# Designing a nanobody against an Aquimarina glyoxalase-like protein

A binding site made largely of loops poses a chemical problem: hydrophobic side chains lie among charges and exposed backbone, so a partner must cover the greasy patches while satisfying the polar groups beside them. Here the site belonged to a glyoxalase-like domain-containing protein from Aquimarina, and the binder was a 122-residue nanobody.

Target sequence: MSKLFSHASCVLPVSNIDRSIEFYTNKLGFEVTFSWNTPIDYAIVKRENIEIHLTLKEGYEKDEFIHTNIYVFVNDIQLLHEEYTSKHVTFYRDLNDQEYGMTDFDIMDLDGHILTFGMIN

Starting nanobody: QVQLQESGGGLVQAGGSLRLSCAASGRTDSIPEMGWFRQAPGKEREFVAAVVWVNDRTYNADSVKGRFTISRDNAKNTVSLQMNSLKPEDTAVYYCAAGPYLKSGLGKNIYWGQGTQVTVSS

Backbone model:
Amino acid sequence: MSKLFSHASCVLPVSNIDRSIEFYTNKLGFEVTFSWNTPIDYAIVKRENIEIHLTLKEGYEKDEFIHTNIYVFVNDIQLLHEEYTSKHVTFYRDLNDQEYGMTDFDIMDLDGHILTFGMIN
Amino acid sequence: QVQLQESGGGLVQAGGSLRLSCAASGRTDSIPEMGWFRQAPGKEREFVAAVVWVNDRTYNADSVKGRFTISRDNAKNTVSLQMNSLKPEDTAVYYCAAGPYLKSGLGKNIYWGQGTQVTVSS
Repeated sequence: MSKLFSHASCVLPVSNIDRSIEFYTNKLGFEVTFSWNTPIDYAIVKRENIEIHLTLKEGYEKDEFIHTNIYVFVNDIQLLHEEYTSKHVTFYRDLNDQEYGMTDFDIMDLDGHILTFGMIN
Repeated sequence: QVQLQESGGGLVQAGGSLRLSCAASGRTDSIPEMGWFRQAPGKEREFVAAVVWVNDRTYNADSVKGRFTISRDNAKNTVSLQMNSLKPEDTAVYYCAAGPYLKSGLGKNIYWGQGTQVTVSS
């Protein structure tokens, strides 16, 4: 029996797509798998099975409600944290054990979107 | 592990200004945001303003936009709240807070100061 659903991706508006692509690839280890138009106004970045779409919105400013935009489950959170530390990634919320049974941290991107990376305690 | 000490409260006439300060000490290397809440008599504590530590982005409650400005001093782990054009409705105990997601209220493990009284007389 085939599954009805395949996968999901988040779509994030960004104010400067070239700089966002640079952040996700150079700092967070994603690769560009798709880009649209010249100059680029839409891109897909992917790392393993995690896919994020970036859509250019010139003048975009995220509202003042700060929240996690995507939760990424990680098989080795310590290794990922070490990688991001060595790349001088700034953590919005550093690695910590949570009451809900996860060890996780938050990264804030250039537009204020939050990626939470976590592993079960 | 984080201690917050407020200063700068007091009595001021309507239309006047005050500057609050909050110093953080202890384990300050991982504070996501610092900011201010206030609680007037008989009311719930409400968000006033915050600064996000990693990128210096600031957020204000609608009721104080244009009148209050939050700023930070990275070298001293200090935030300040410049309060201009004060109104009697701004009378409250002002609390410094440190932790994640201050404006949204989704955060856990928020550290609180003891509060400083601001009184605005007409």

All structures and all shifts in binding described here were computed, and none was checked by experiment. Numbering runs sequentially along each chain and follows no antibody convention.

At the start, the binder's CDR1 and CDR2 met the target around Tyr92, with CDR2 also reaching Met108. CDR2, CDR3 and framework Lys65 engaged the target loop from Lys62 to His67. Each mutant was made from the running best and compared with it.

## Pro32→Gly/Val54→Leu/Pro100→Leu

As a result of Pro32→Gly/Val54→Leu/Pro100→Leu, much of the predicted affinity was lost. In the binder, Pro32 of CDR1 had rested against target Tyr92 and Arg93, Val54 of CDR2 against target Thr90, Tyr92 and Met108, and Pro100 of CDR3 against target Arg93. The mutant could not be placed reliably, so its contacts were unknown. Removing two prolines may have loosened the loops, or leucine may have fitted poorly at 54. The starting design remained the running best.

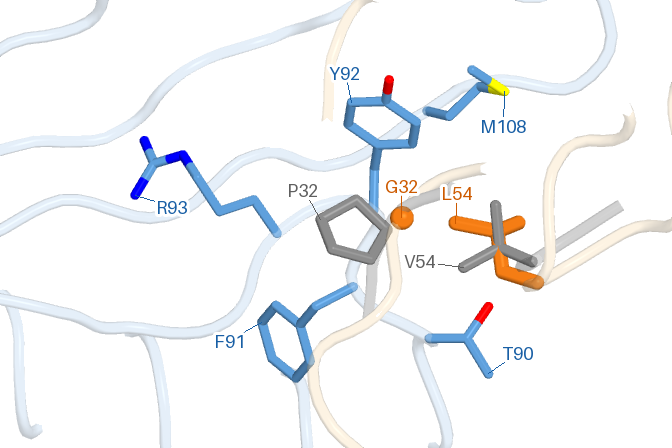
Binder Val54→Leu and Pro32→Gly near target Thr90, Tyr92, Arg93 and Met108, with old side chains gray, new ones orange and target residues blue. Throughout, dashed lines are the polar contacts of just the one model drawn; some don't hold up in repeat predictions, and the text doesn't count them.

## Pro32→Asn/Val54→Phe

Our model suggested that Pro32→Asn/Val54→Phe severely hindered recognition of the target. Again no dependable complex emerged. Asparagine put a polar amide where proline had met the ring of target Tyr92, and phenylalanine needed much more room than valine beside target Met108. Either could have caused the loss, and neither was kept.

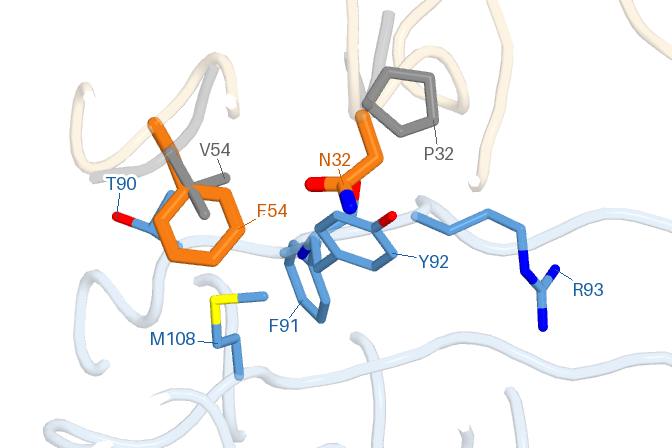
Binder Val54→Phe and Pro32→Asn, laid onto the earlier pose, near target Thr90, Tyr92, Arg93 and Met108.

## Lys103→Arg/Lys108→Arg

The model output for Lys103→Arg/Lys108→Arg was impaired binding. In the binder's CDR3, Lys103 had formed a salt bridge with target Glu64, while Lys108 had only grazed target Glu99. The mutant's position on the target was uncertain. Both changes preserved charge, so the broader shape of arginine was a possible cause. The starting design was retained.

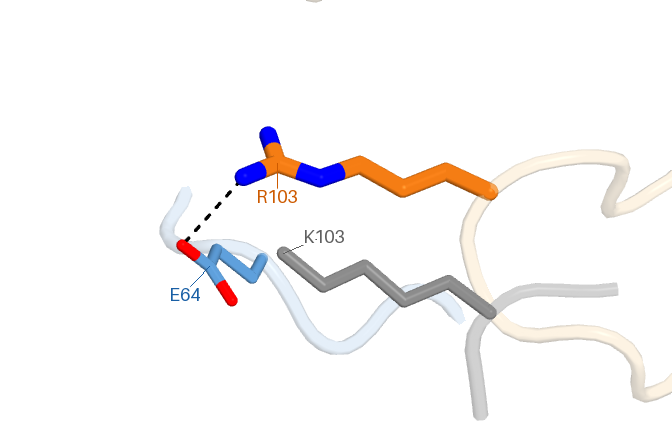
Binder Lys103→Arg beside target Glu64.

## Leu106→Arg/Lys108→Arg

In this binder, Leu106→Arg/Lys108→Arg boosted predicted binding. Binder Leu106 in CDR3 had leaned on target Phe65, whereas arginine hydrogen-bonded to the backbone of target Ile66. Binder Arg108 reached the backbone of target Asp97. Long hydrogen-bond donors plausibly suited these exposed stretches of main chain.

Binder Tyr101 also exchanged target His67 for Arg93, while binder Val52 and Val54 lost touch with target Tyr92 and Thr90, respectively. Arg108 was evidently tolerable here, which cast suspicion on Arg103 in the previous mutant. This design became the running best.

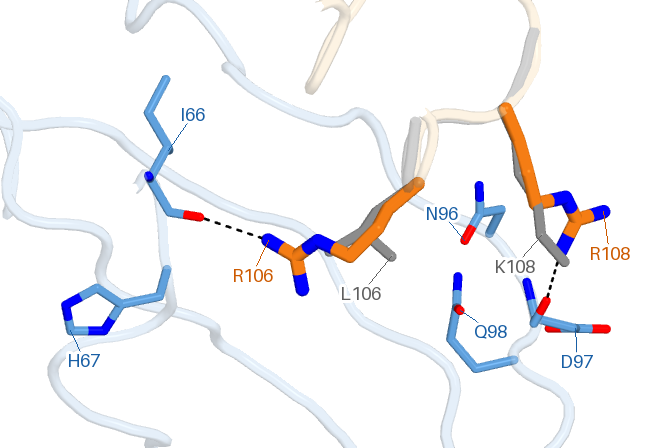
Binder Leu106→Arg and Lys108→Arg near target Ile66, His67 and Asp97, with the old binder laid onto the new pose.

## Pro32→Ala/Pro100→Asn

With Pro32→Ala/Pro100→Asn, predicted affinity was gained. Binder Ala32 touched target Tyr92 just as proline had, and binder Asn100 kept Tyr92 but let go of target Arg93. In CDR2, binder Asn55 gained a hydrogen bond to the backbone of target Leu110, and binder Arg57 settled against target Lys62.

The local contacts did not explain the gain, though the loops may have adjusted favorably. The result did argue against proline loss alone as the fault in the first mutant. Both changes were carried forward.

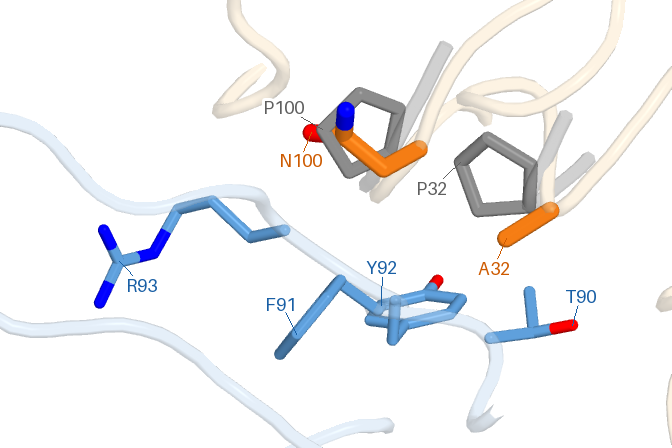
Binder Pro100→Asn and Pro32→Ala beside target Tyr92 and Arg93.

## Trp53→Thr/Val54→Ile/Ser104→Glu

Our model suggested that Trp53→Thr/Val54→Ile/Ser104→Glu enhanced recognition. Neither residue at binder position 53, in CDR2, engaged the target consistently. Binder Val54 had by now retained only target Met108, but isoleucine spanned Thr90, Tyr92 and Met108. In CDR3, Ser104 had drifted out of contact, whereas glutamate lay along target Phe65 and Ile66 and hydrogen-bonded to the Ile66 backbone. Binder Val52 regained target Tyr92, and binder Asn55 lost its hydrogen bond.

Isoleucine extends valine while keeping the β-branch that leucine and phenylalanine lack, which may explain its fit. Credit could not be divided among the three changes, and all entered the running best.

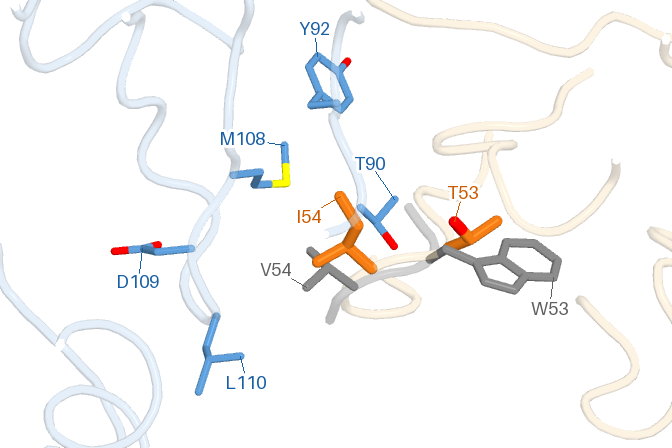
Binder Val54→Ile and Trp53→Thr near target Thr90, Tyr92 and Met108.

## Val52→Ala/Tyr101→Trp

For Val52→Ala/Tyr101→Trp, the model returned greatly impaired binding. Binder Val52 in CDR2 had covered target Tyr92 and Met108. Binder Tyr101 in CDR3 had nestled among target Ile66, Tyr92, Arg93 and Asp106, hydrogen-bonding to Asp106 and, through a backbone interaction, to Tyr92.

No trustworthy pose was found. Alanine removed hydrophobic surface, and tryptophan replaced the phenol with a larger ring lacking a hydroxyl, so both were plausible culprits. Both were discarded.

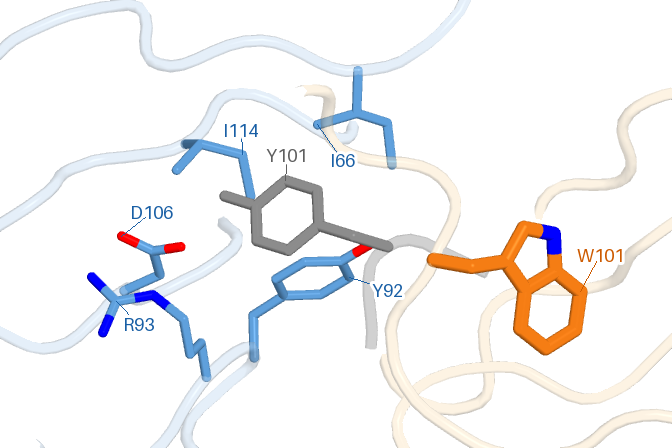
Binder Tyr101→Trp among target Ile66, Tyr92, Arg93 and Asp106.

## Tyr101→Phe/Arg108→Lys

In this binder, Tyr101→Phe/Arg108→Lys sharply reduced predicted binding. Binder Phe101 held none of tyrosine's contacts, and Lys108 lost arginine's faint touch on target Asn96. The whole nanobody shifted. It picked up contacts around target Tyr92 and Ile66 through other residues, but binder Val52 left Tyr92, Tyr59 left Ile66, and Lys65 lost its salt bridge to target Glu64.

Lysine at 108 had been compatible with the starting pose, so the likelier cause was the missing hydroxyl at 101, the natural partner for target Asp106. The running best was unchanged.

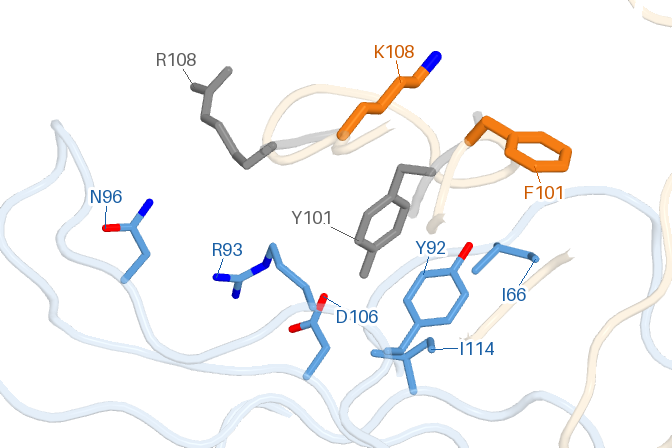
Binder Tyr101→Phe and Arg108→Lys near target Tyr92, Arg93, Asn96 and Asp106.

## Ala32→Asp/Tyr59→Trp

Following Ala32→Asp/Tyr59→Trp, predicted affinity fell steeply. Binder Ala32 had touched target Tyr92, and binder Tyr59 in CDR2 had lain against target Glu64 and Ile66. The mutant's placement was unresolved. Burying a carboxylate against an aromatic ring is usually costly, and tryptophan may have crowded the target loop. Neither change survived.

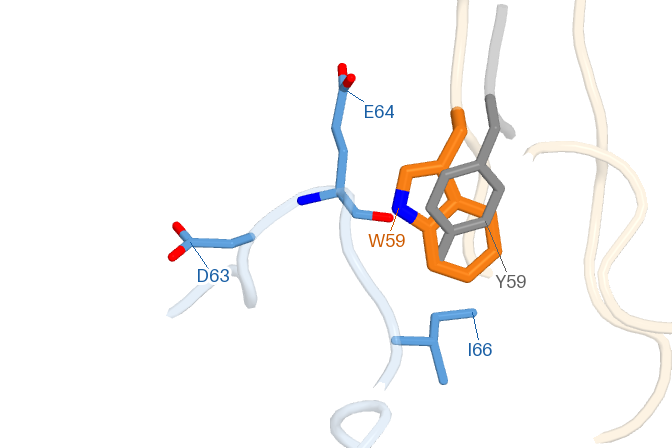
Binder Tyr59→Trp beside target Asp63, Glu64 and Ile66.

## Tyr59→His/Lys103→Thr

Our model suggested that Tyr59→His/Lys103→Thr strongly hindered recognition. Binder His59 hydrogen-bonded to target Glu64 but no longer reached Ile66, and the short Thr103 gave up lysine's salt bridge to Glu64. Binder Val52 also lost target Tyr92, and binder Tyr101 sat less closely against target Asp106. The new hydrogen bond apparently could not repay these losses, and the mutant was set aside.

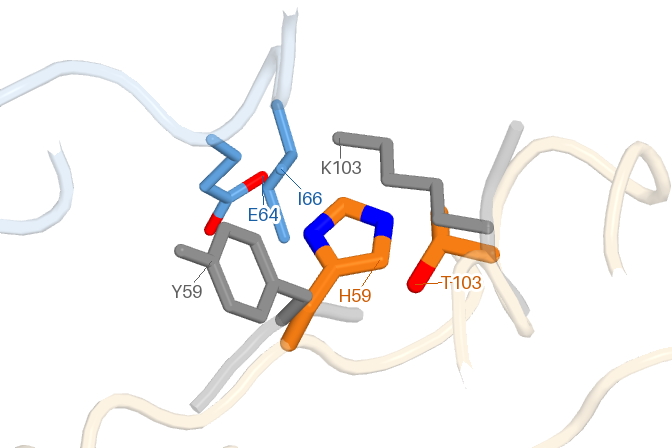
Binder Tyr59→His and Lys103→Thr near target Glu64 and Ile66.

## Tyr59→Phe/Arg108→Gln

The model's verdict on Tyr59→Phe/Arg108→Gln was improved binding. Binder Phe59 preserved the contacts with target Glu64 and Ile66, suggesting that this position needed the ring more than the hydroxyl. Where binder Arg108 had merely brushed target Asn96, glutamine rested on target Arg93 and hydrogen-bonded to Asn96 and Gln98. A neutral amide can both donate and accept hydrogen bonds, and it may have been more comfortable beside the positive Arg93.

Binder Lys103 lost its salt bridge but lay against target Glu64, so that ion pair appeared dispensable. Together the two changes gave the new running best.

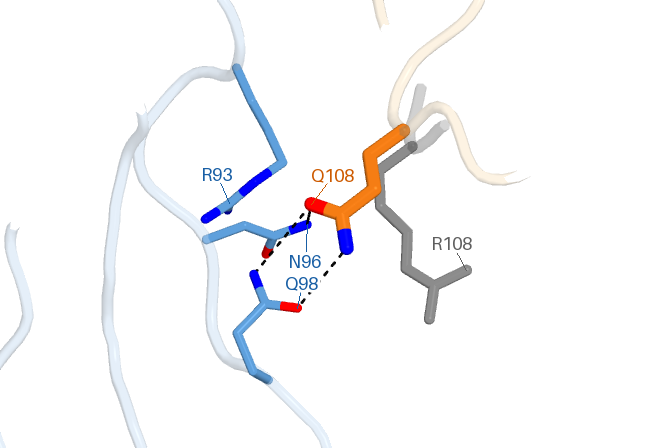
Binder Arg108→Gln beside target Arg93, Asn96 and Gln98.

## Asn55→His/Tyr101→Thr/Lys103→Phe

In this binder, Asn55→His/Tyr101→Thr/Lys103→Phe was predicted to reduce binding greatly. No reliable complex was obtained. Binder Asn55 had only skimmed target Met108 and the Leu110–Gly112 turn, so the CDR3 changes were stronger suspects. Threonine was probably too short to reach target Asp106, and phenylalanine put a nonpolar ring by target Glu64. None was adopted.

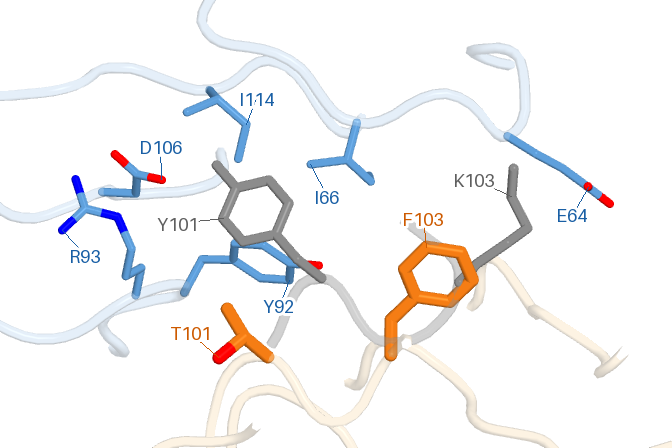
Binder Tyr101→Thr and Lys103→Phe near target Glu64, Ile66, Tyr92 and Asp106.

## Ile54→Val/Tyr101→Phe/Gln108→Arg

As a result of Ile54→Val/Tyr101→Phe/Gln108→Arg, a large amount of predicted affinity was lost. The pose was undetermined. The changes trimmed the side chain covering target Thr90, Tyr92 and Met108, and removed the amide bonded to target Asn96 and Gln98. Yet binder Val54 and Arg108 had both served in earlier running bests, so suspicion again fell chiefly on the lost hydroxyl at 101. The running best stood.

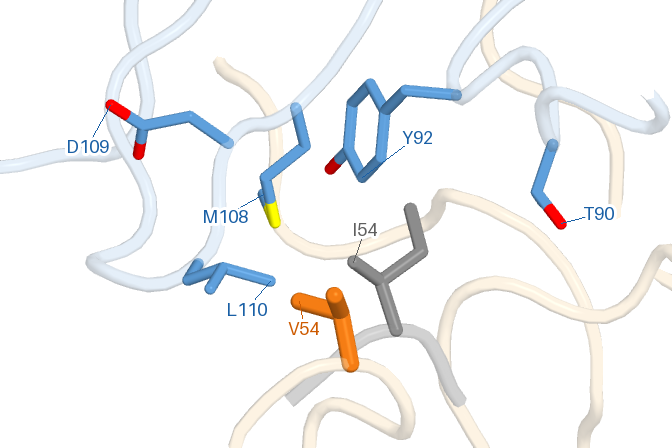
Binder Ile54→Val near target Thr90, Tyr92 and Met108.

## Glu33→Arg/Tyr101→Ile

Our model suggested that Glu33→Arg/Tyr101→Ile seriously hindered recognition. Binder Glu33 in CDR1 had touched and hydrogen-bonded to target Tyr92. Arginine reversed that charge near target Arg93, while isoleucine at 101 offered neither a ring nor a partner for target Asp106. With no credible pose, these explanations remained conjecture. The pair was dropped.

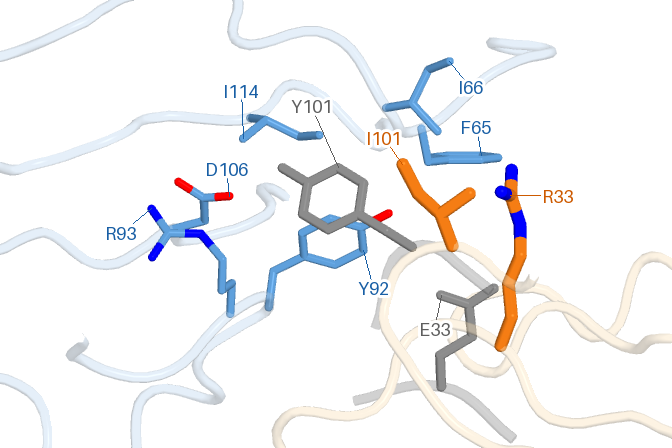
Binder Tyr101→Ile and Glu33→Arg near target Ile66, Tyr92, Arg93 and Asp106.

## Tyr101→Lys/Arg106→Asp

The model output for Tyr101→Lys/Arg106→Asp was heavily impaired binding. Binder Lys101 might have paired with target Asp106, but it kept only Tyr92 and brought its charge close to target Arg93, a likely repulsion. Aspartate at binder position 106 lost arginine's light contact with target Ile66 and His67.

Binder Asp29 and Asn100 gained hydrogen bonds involving backbone at target Thr90 and Tyr92. However, CDR2 loosened from target Met108 and Tyr92, and binder Arg57 lost a salt bridge to target Glu61. The changes were not retained.

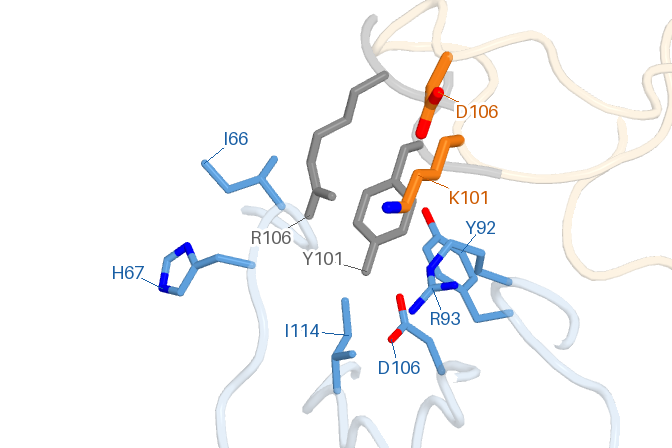
Binder Tyr101→Lys and Arg106→Asp near target Ile66, His67, Arg93 and Asp106.

## The overall best design

The best design was the one produced by Tyr59→Phe/Arg108→Gln. Relative to the start it carried Pro32→Ala/Trp53→Thr/Val54→Ile/Tyr59→Phe/Pro100→Asn/Ser104→Glu/Leu106→Arg/Lys108→Gln. Its interface was modelled with confidence, and its predicted binding was far better.

Final nanobody: QVQLQESGGGLVQAGGSLRLSCAASGRTDSIAEMGWFRQAPGKEREFVAAVVTINDRTFNADSVKGRFTISRDNAKNTVSLQMNSLKPEDTAVYYCAAGNYLKEGRGQNIYWGQGTQVTVSS

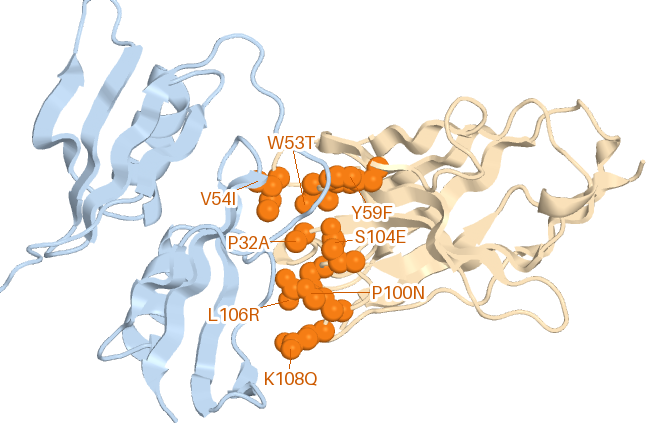
The final complex, with the target pale blue, the binder pale orange and side chains that differ from the start as orange spheres.

## What this target wants

The predictions favored tyrosine at binder position 101, with its ring among target Ile66, Tyr92 and Arg93 and a hydrogen bond to target Asp106. Every mutant that replaced it fared far worse, although each carried other changes too. Around target Tyr92 and Met108, they favored compact nonpolar binder residues (Ala32, Val52 and the β-branched Ile54), with Glu33 as a hydrogen-bond partner.

Along the target's Glu61–Ile66 loop, the preferred binder had a six-membered aromatic ring at 59, Arg57 and Lys65 as counter-charges, Lys103 against Glu64, and Glu104 bonded to backbone. A neutral amide at binder position 108 suited target Asn96 and Gln98.

With the caution that no change was tested alone, the predictions disfavored glycine or polar residues at binder position 32, leucine or phenylalanine at 54, tryptophan or histidine at 59, replacing Lys103, and a positive charge at 33 or 101, near target Arg93.